# Minibinder variants against a NifU N-terminal domain protein

The target was the NIF system FeS cluster assembly NifU N-terminal domain-containing protein from the Parcubacteria group.

Target sequence: MQYSKKVLDHFTRPHNQGVIKNASGVGMVGNPVCGDLMKIYIKVKKDKEKGDIIDNIKFETLGCASAIATSSMVTDLAMGKTIEQALKITRDDVADALEGLPPIKMHCSNLADEALHEAIKDYKKNSQNKH

Starting binder sequence: SGREARRRAIRRRIARLQRKLRKARAEFMELVRLYRRTEDEGEQEEILARILEASDEMVDYKLQMLYLASQL

Here is the predicted structure of the unmutated complex.
């Protein structure tokens, strides 16, 4: 068994799994070959001092244990952050927070990072279309 | 052509692996649900071992598909 206790906890009882109706932005990435899908929903709150803050975040995935665990951790790390801070979350940050993940498992579960970036991109696009 | 025949064979193998992956994912998800509603620690450990086996199977099928796709 090569998973830390933190990884085990995060895939058996994931944080932030679910959907947000009327999300501020939605990102979806996948691998059409293996059929992995990752969706991230963000709700953004505007703060006069800090700018745009991720007020709520949820994910859905069809991935394996490591995909669920990394998505649970990515969404924990992004919660409450500004959009700029969330874009700086790295694979190493996630692996450190989970107290280790074998590199091969990390490669297979990198979709959460990309989905978060796509959700932020979607939010910015939606904001530009509002008056 | 031989090249096209080889690519079709690869795509068929990928399709078979996709079906196996869907089956393994369904089993994985059911085992996780069982784990979450099970309170006995001994039973939880047994279910967890089965979860990890199913998850490793999913990863194995995924890696095989990614390798085959790189050959297209």
């Amino acid at each position: 068994m090569q998973y830390s206790k933190k990884v085990l906890d995060h895939f058996t009882r994931p944080h932030n799994q679910g959907v947000i109706k009327n999300a501020s932005g939605v990102g979806m990435v996948g691998n059409p070959v293996c059929g992995d899908l990752m969706k991230i929903y963000i709700k953004v709150k505007k703060d006069k001092e800090k700018g745009d803050i991720i007020d709520n975040i949820k994910f859905e995935t069809l991935g394996c244990a490591s995909a669920i665990a990394t998505s649970s951790m990515v969404t924990d790390l992004a919660m409450g952050k500004t959009i700029e801070q969330a874009l700086k979350i790295t694979r190493d940050d996630v692996a450190d927070a989970l107290e280790g993940l074998p590199p091969i498992k990390m490669h297979c579960s990198n979709l959460a990072d990309e989905a978060l970036h796509e959700a932020i991109k979607d939010y910015k696009k939606n904001s530009q279309n509002k008056h | 052509s031989g090249r096209e025949a080889r690519r079709r064979a690869i795509r068929r193998r990928i399709a078979r692996l996709q079906r196996k992956l869907r089956k393994a994912r369904a089993e994985f998800m059911e085992l996780v649900r069982l784990y979450r509603r099970t309170e006995d620690e001994g039973e939880q450990e047994e279910i967890l071992a089965r979860i990890l086996e199913a998850s490793d199977e999913m990863v194995d099928y995924k890696l095989q598909m990614l390798y085959l796709a790189s050959q297209l």

All structures and binding effects were computed rather than measured, and may be mistaken.

## The helix faces near target Thr61 to Ile68

The first candidate put asparagine in place of Ser55, in the binder's second helix. Our calculations indicated that this disfavored complex formation relative to the starting design. Serine had hydrogen-bonded to the backbone of target Ala65. Asparagine instead bonded to the backbone of target Gly63 and touched Phe11, with the binder in a different pose. The longer amide probably did not fit the original arrangement, and Ser55 was kept.

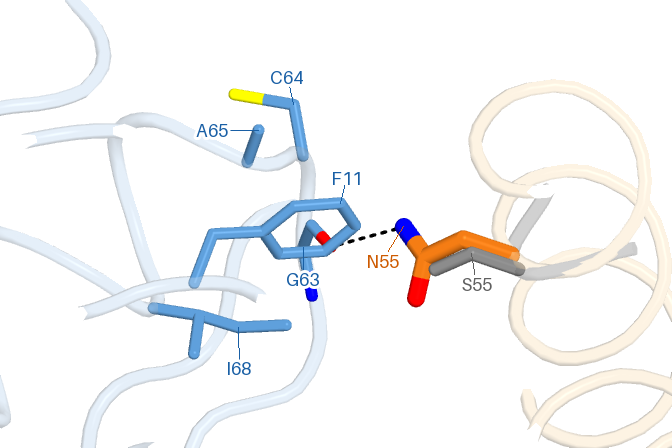
Asparagine (orange) in place of binder Ser55 (gray) near target Phe11, Gly63 and Ala65 (blue), with the old binder laid onto the new pose. Here and below, any dashes link polar atoms that lie close in one sampled model; the description keeps to bonds found in a majority of the models.

With arginine in place of Ser55, the binder was predicted to bind far less tightly. No reliable placement on the target emerged, so its contacts could not be read. A long, charged side chain plausibly had no room where a small hydroxyl had met the target backbone. The starting design remained the current lead.

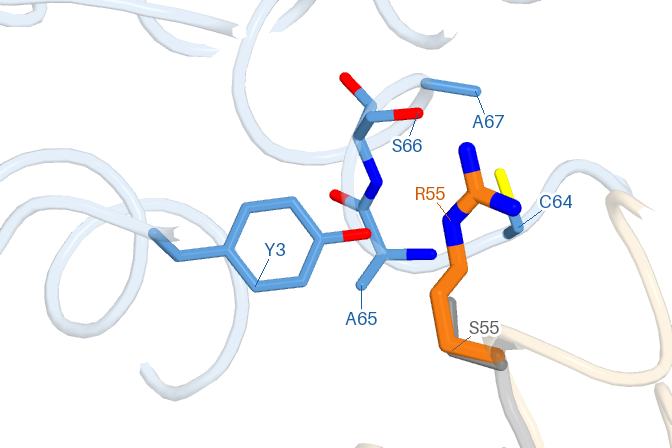
Arginine in place of binder Ser55, laid onto the earlier design's pose near target Tyr3, Cys64 and Ala65.

After methionine went in place of Phe28, in the first helix, the binder showed a computed gain in affinity. Methionine kept the ring's contacts with target Cys64 and Ala65 but not Ile68. Binder Arg25 gained hydrogen bonds to the backbone of target Thr61 and Gly63, and binder Val32 reached target Thr12. A slimmer, flexible hydrophobic side chain may have let the helix settle more comfortably. This candidate became the current lead.

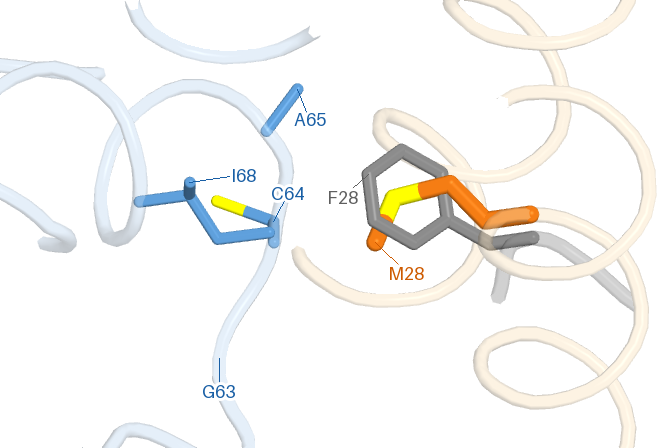
Methionine in place of binder Phe28, beside target Cys64, Ala65 and Ile68.

Asparagine in place of Arg25, in the first helix, was annotated as probably a far worse binder by prediction. Arginine had hydrogen-bonded to the backbone of target Thr61, Leu62 and Gly63, whereas asparagine only rested against Leu62. A new contact between binder Leu66 and target Asn31 did not compensate. The small amide may have covered this loop too poorly, and Arg25 stayed.

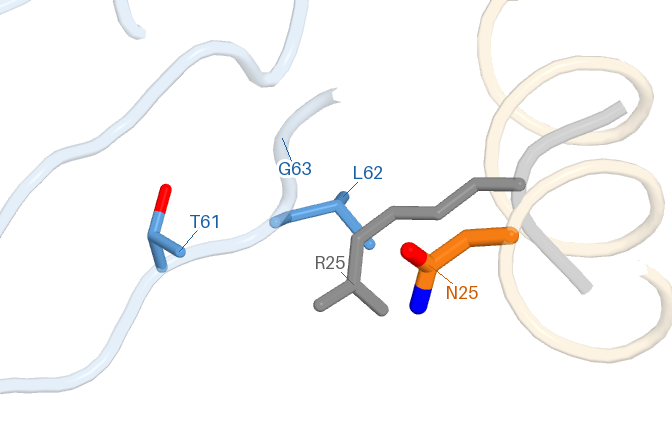
Asparagine in place of binder Arg25, beside target Thr61, Leu62 and Gly63.

## Along the second helix

The short version for glutamine in place of Lys62: likely no change in predicted binding. A salt bridge with target Asp36 gave way to a hydrogen bond with the backbone of target Gly35. Binder Leu66 picked up target Cys34, while binder Arg25 lost its bond to target Gly63. The gains and losses seemed to balance, and the mutation was not carried forward.

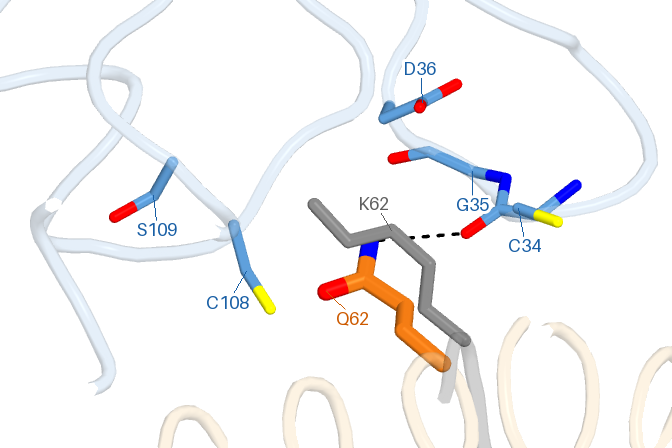
Glutamine in place of binder Lys62, near target Gly35, Asp36 and Cys108.

Our calculations indicated that serine in place of Leu63 was neutral toward complex formation. Leucine had touched target Ile104 in the starting design, but in this comparison neither side chain held a lasting contact, which probably explained the tolerance. Binder Arg25 again lost its bond to target Gly63 without evident cost. Leu63 was retained.

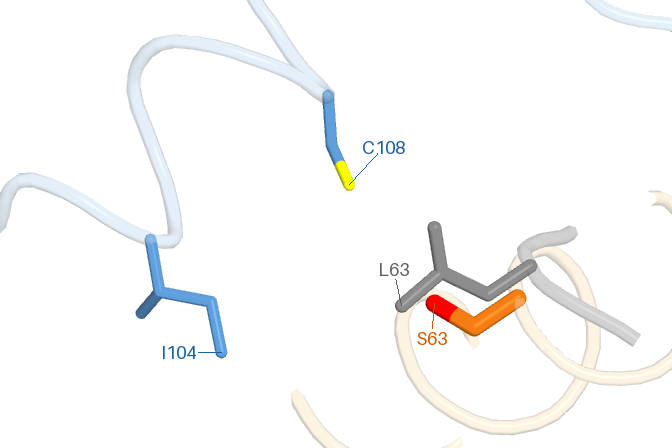
Serine in place of binder Leu63, near target Ile104 and Cys108.

With tyrosine in place of Ser55, the modelled binder appeared to bind far less tightly. The serine's bond to the backbone of target Ala65 had belonged to a defined complex, but this candidate found no dependable pose. Tyrosine also carries a hydroxyl, though at the end of a bulky ring. Together with asparagine and arginine, it suggested a tight size limit, and Ser55 stayed.

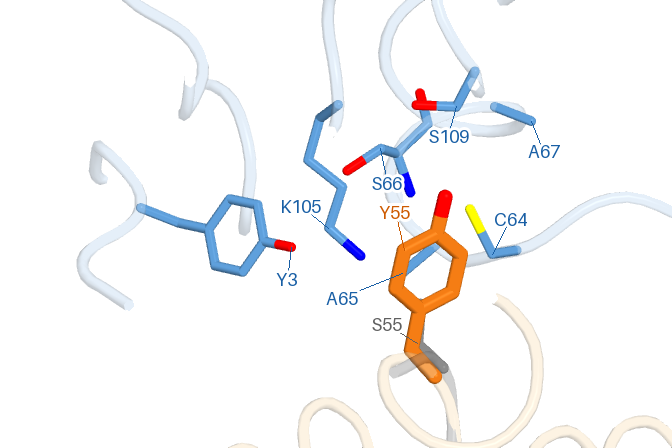
Tyrosine in place of binder Ser55, laid onto the earlier design's pose near target Tyr3, Ala65 and Lys105.

After serine went in place of Leu48, expected affinity was on a par with the current lead. Leucine had lain against target Leu8 and Phe11, and serine kept only Leu8. Far along the helix, binder Leu66 gained contacts with target Asn31 and Cys34. Either these offset the loss or the Phe11 contact from this position mattered little. The mutation was set aside.

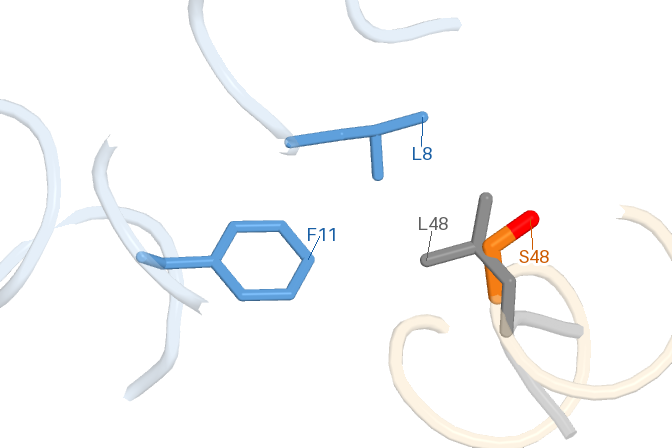
Serine in place of binder Leu48, beside target Leu8 and Phe11.

## Around target Cys34 and Phe11

For asparagine in place of Leu21, in the first helix, the prediction read: probably a better binder. Leucine had only grazed target Cys34, while asparagine hydrogen-bonded to its backbone, and binder Leu66 also came against that cysteine. An accessible backbone group may be better served by an amide than by a hydrocarbon, which cannot replace the bonds it makes with water. Asn21 joined Met28 in the current lead.

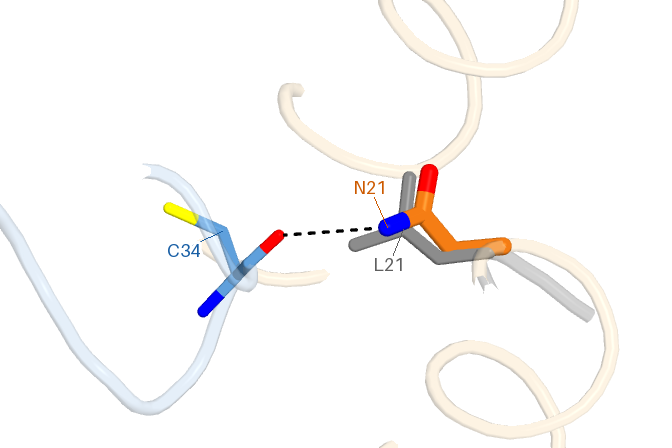
Asparagine in place of binder Leu21, beside target Cys34.

In brief, alanine in place of Ile51, in the second helix, gave better predicted binding. Alanine still touched target Phe11, as isoleucine had. Binder Met28 and Val32 now reached that ring too, and binder Leu52 met target Leu8, although a backbone hydrogen bond between binder Arg36 and target Arg13 was lost. Trimming the branched side chain apparently let Phe11 nestle between the binder's helices. Ala51 was carried into the current lead.

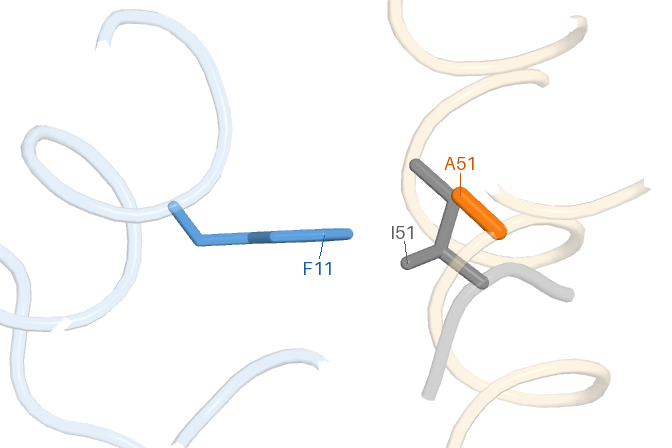
Alanine in place of binder Ile51, beside target Phe11.

## The middle of the first helix

Our calculations indicated that histidine in place of Arg25 was neutral toward complex formation. Histidine stayed against target Leu62 but lost the backbone bonds to Thr61, Leu62 and Gly63, and binder Leu63 left target Ile104. Asparagine had lost the same bonds and fared far worse, so those bonds alone could not explain both results. The ring might have covered the loop better, or the intervening mutations might have reduced reliance on this position. Arg25 was kept.

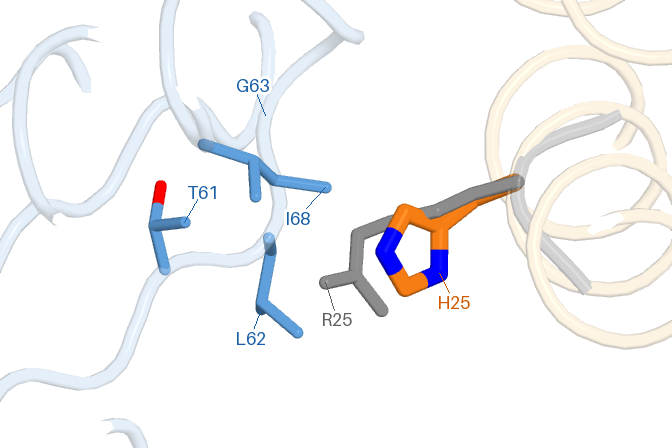
Histidine in place of binder Arg25, near target Thr61, Leu62 and Gly63.

With tyrosine in place of Met29, the binder was predicted to bind just as tightly. Methionine had scarcely reached target Ile68, whereas tyrosine leaned on it and hydrogen-bonded to the backbone of target Thr61. The bond from binder Asn21 to target Cys34, absent in the current lead, returned. However, binder Arg25 lost its backbone bonds to target Thr61 through Gly63. One hold on the loop seemed to replace another, and Met29 stayed.

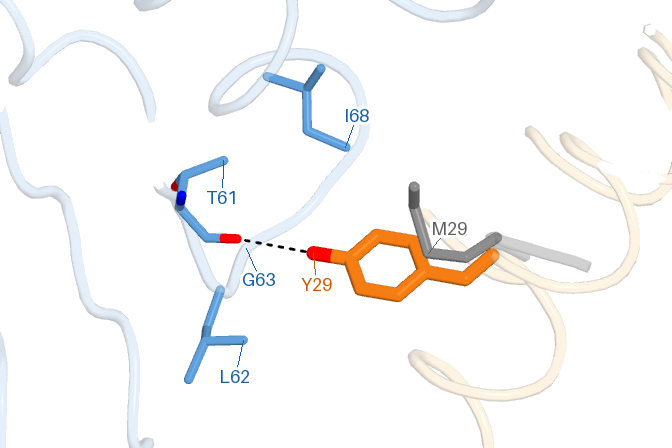
Tyrosine in place of binder Met29, near target Thr61 and Ile68.

After phenylalanine went back in place of Met28, the binder showed a computed loss in affinity. The ring kept methionine's contacts with target Phe11 and Cys64 and added Ala65 and Ile68, and binder Asn21 bonded to target Cys34. Yet binder Arg25 lost its bonds to target Thr61 and Gly63, and binder Ala51 parted from target Phe11. The rigid ring seemed to gain its contacts at its neighbors' expense, consistent with the earlier comparison of these residues. Met28 was retained.

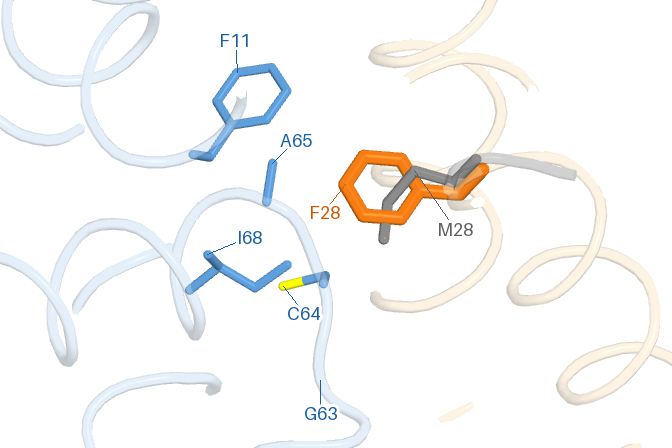
Phenylalanine in place of binder Met28, among target Phe11, Cys64, Ala65 and Ile68.

Histidine in place of Met28 was marked by the prediction as probably a far worse binder. Like methionine, it touched target Phe11 and Cys64. Binder Arg25 traded its backbone bonds to target Thr61 and Gly63 for one to Gly35, and binder Val32 lost target Thr12. Gains between binder Asn21 and target Cys34, and between binder Arg36 and target Pro14, did not rescue it. A ring that was both rigid and polar probably suited this hydrophobic patch poorly, and the candidate was dropped.

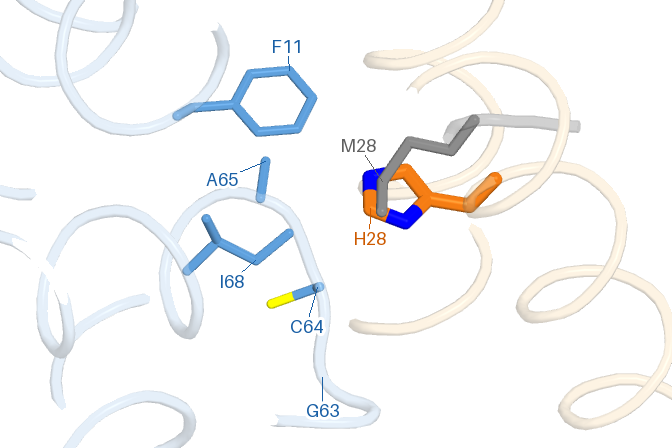
Histidine in place of binder Met28, near target Phe11, Gly63 and Cys64.

## Facing target Phe11 and Thr12

The short version for leucine in place of Val32, in the first helix: likely no change in computed binding. Both side chains sat against target Phe11 and Thr12, and no other contacts changed. The site appeared to accept a somewhat larger aliphatic group without rewarding it. Val32 stayed.

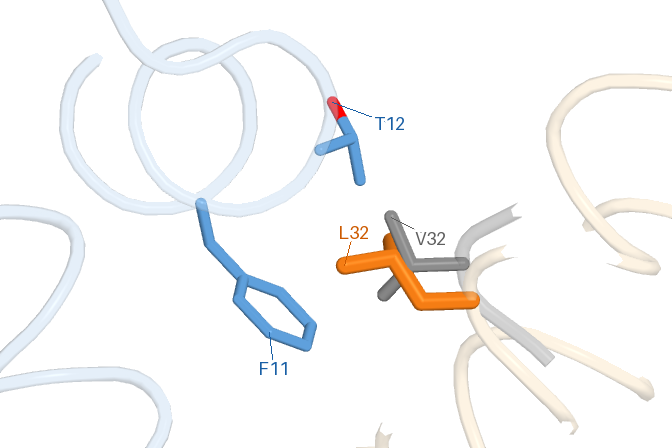
Leucine in place of binder Val32, beside target Phe11 and Thr12.

Our calculations indicated that glutamine in place of Ala51 strongly disfavored complex formation. Glutamine still touched target Phe11, but binder Val32 lost target Thr12. That modest change in contacts did not by itself explain so large a drop. A longer, polar side chain may have crowded the ring and been costly to bury, in keeping with the advantage of alanine over isoleucine. Ala51 was kept.

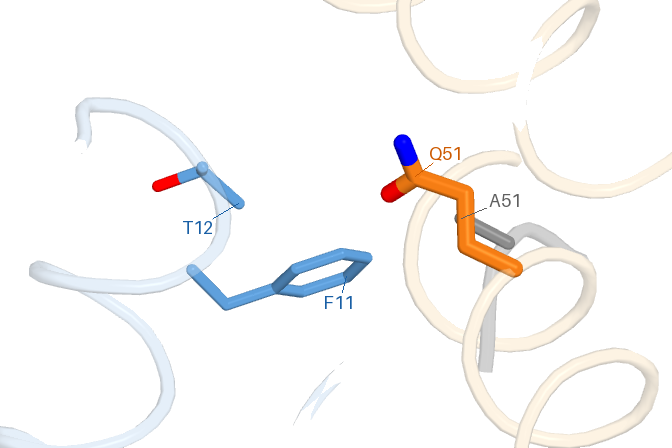
Glutamine in place of binder Ala51, beside target Phe11 and Thr12.

## The charged residues of the second helix

With phenylalanine in place of Lys62, the modelled binder appeared to bind just as tightly. Lysine had lain against target Asp36 and Cys108, forming a salt bridge with the former and a hydrogen bond to the backbone of the latter. Phenylalanine instead made nonpolar contact with target Cys34 and Cys108. As with glutamine, other interactions seemed able to stand in for the charge pair. The current lead was unchanged.

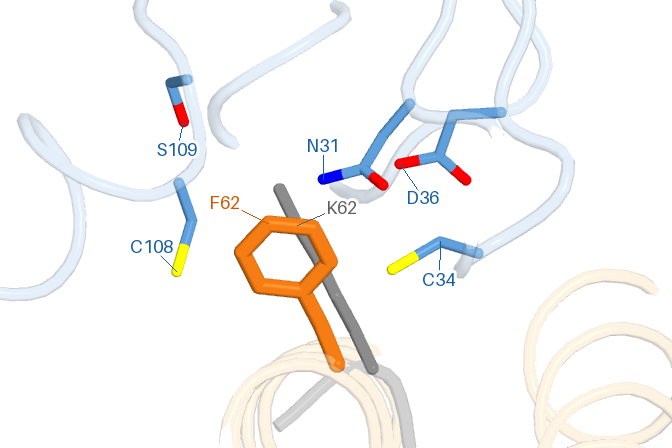
Phenylalanine in place of binder Lys62, near target Cys34, Asp36 and Cys108.

After glycine went in place of Asp56, predicted affinity matched that of the current lead. Aspartate had formed a salt bridge with target Lys105 in the starting design, but by now only brushed target Met1 and Tyr3. Glycine made no persistent contact, so there was apparently little to lose. The mutation was not adopted.

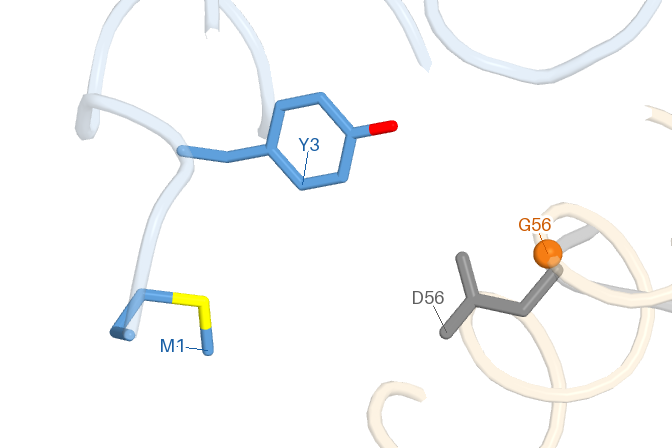
Glycine in place of binder Asp56, near target Met1 and Tyr3.

## The interface as a whole

The best design carried asparagine in place of Leu21, methionine in place of Phe28 and alanine in place of Ile51. It was predicted to bind far better than the starting design, with a confidently modelled interface.

Final binder sequence: SGREARRRAIRRRIARLQRKNRKARAEMMELVRLYRRTEDEGEQEEILARALEASDEMVDYKLQMLYLASQL

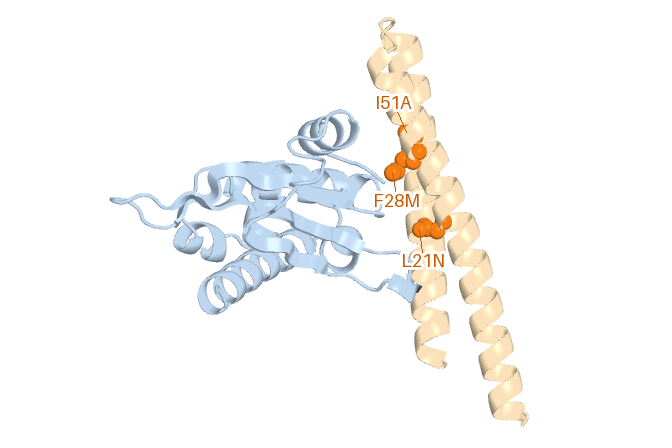
The whole final complex, with the target pale blue, the binder pale orange and the side chains that differ from the start as orange spheres.

The predictions favored a close hydrophobic fit around target Phe11, supplied by binder Met28, Val32, Leu48, Ala51 and Leu52, with binder Met28, Met58 and Val59 covering target Cys64. Among the residues tried, they preferred flexible methionine at binder position 28, small alanine at 51 and serine at 55.

They also favored polar side chains facing the target's backbone: binder Ser55 at target Ala65, and binder Arg25 along target Thr61 to Gly63, where histidine was tolerated too. Binder Gln18 bonded to target Val33 but was never varied. Asparagine was preferred to leucine at binder position 21, although its bond to target Cys34 came and went and was absent from the final model.

Binder positions 29, 32, 48, 56, 62 and 63 accepted the single mutations tried without predicted gain. The predictions argued against anything larger than serine at 55, rings at 28, longer side chains at 51 (especially polar glutamine) and asparagine at 25. On this target, a side chain that left its neighbors room to fit often fared better than a larger one.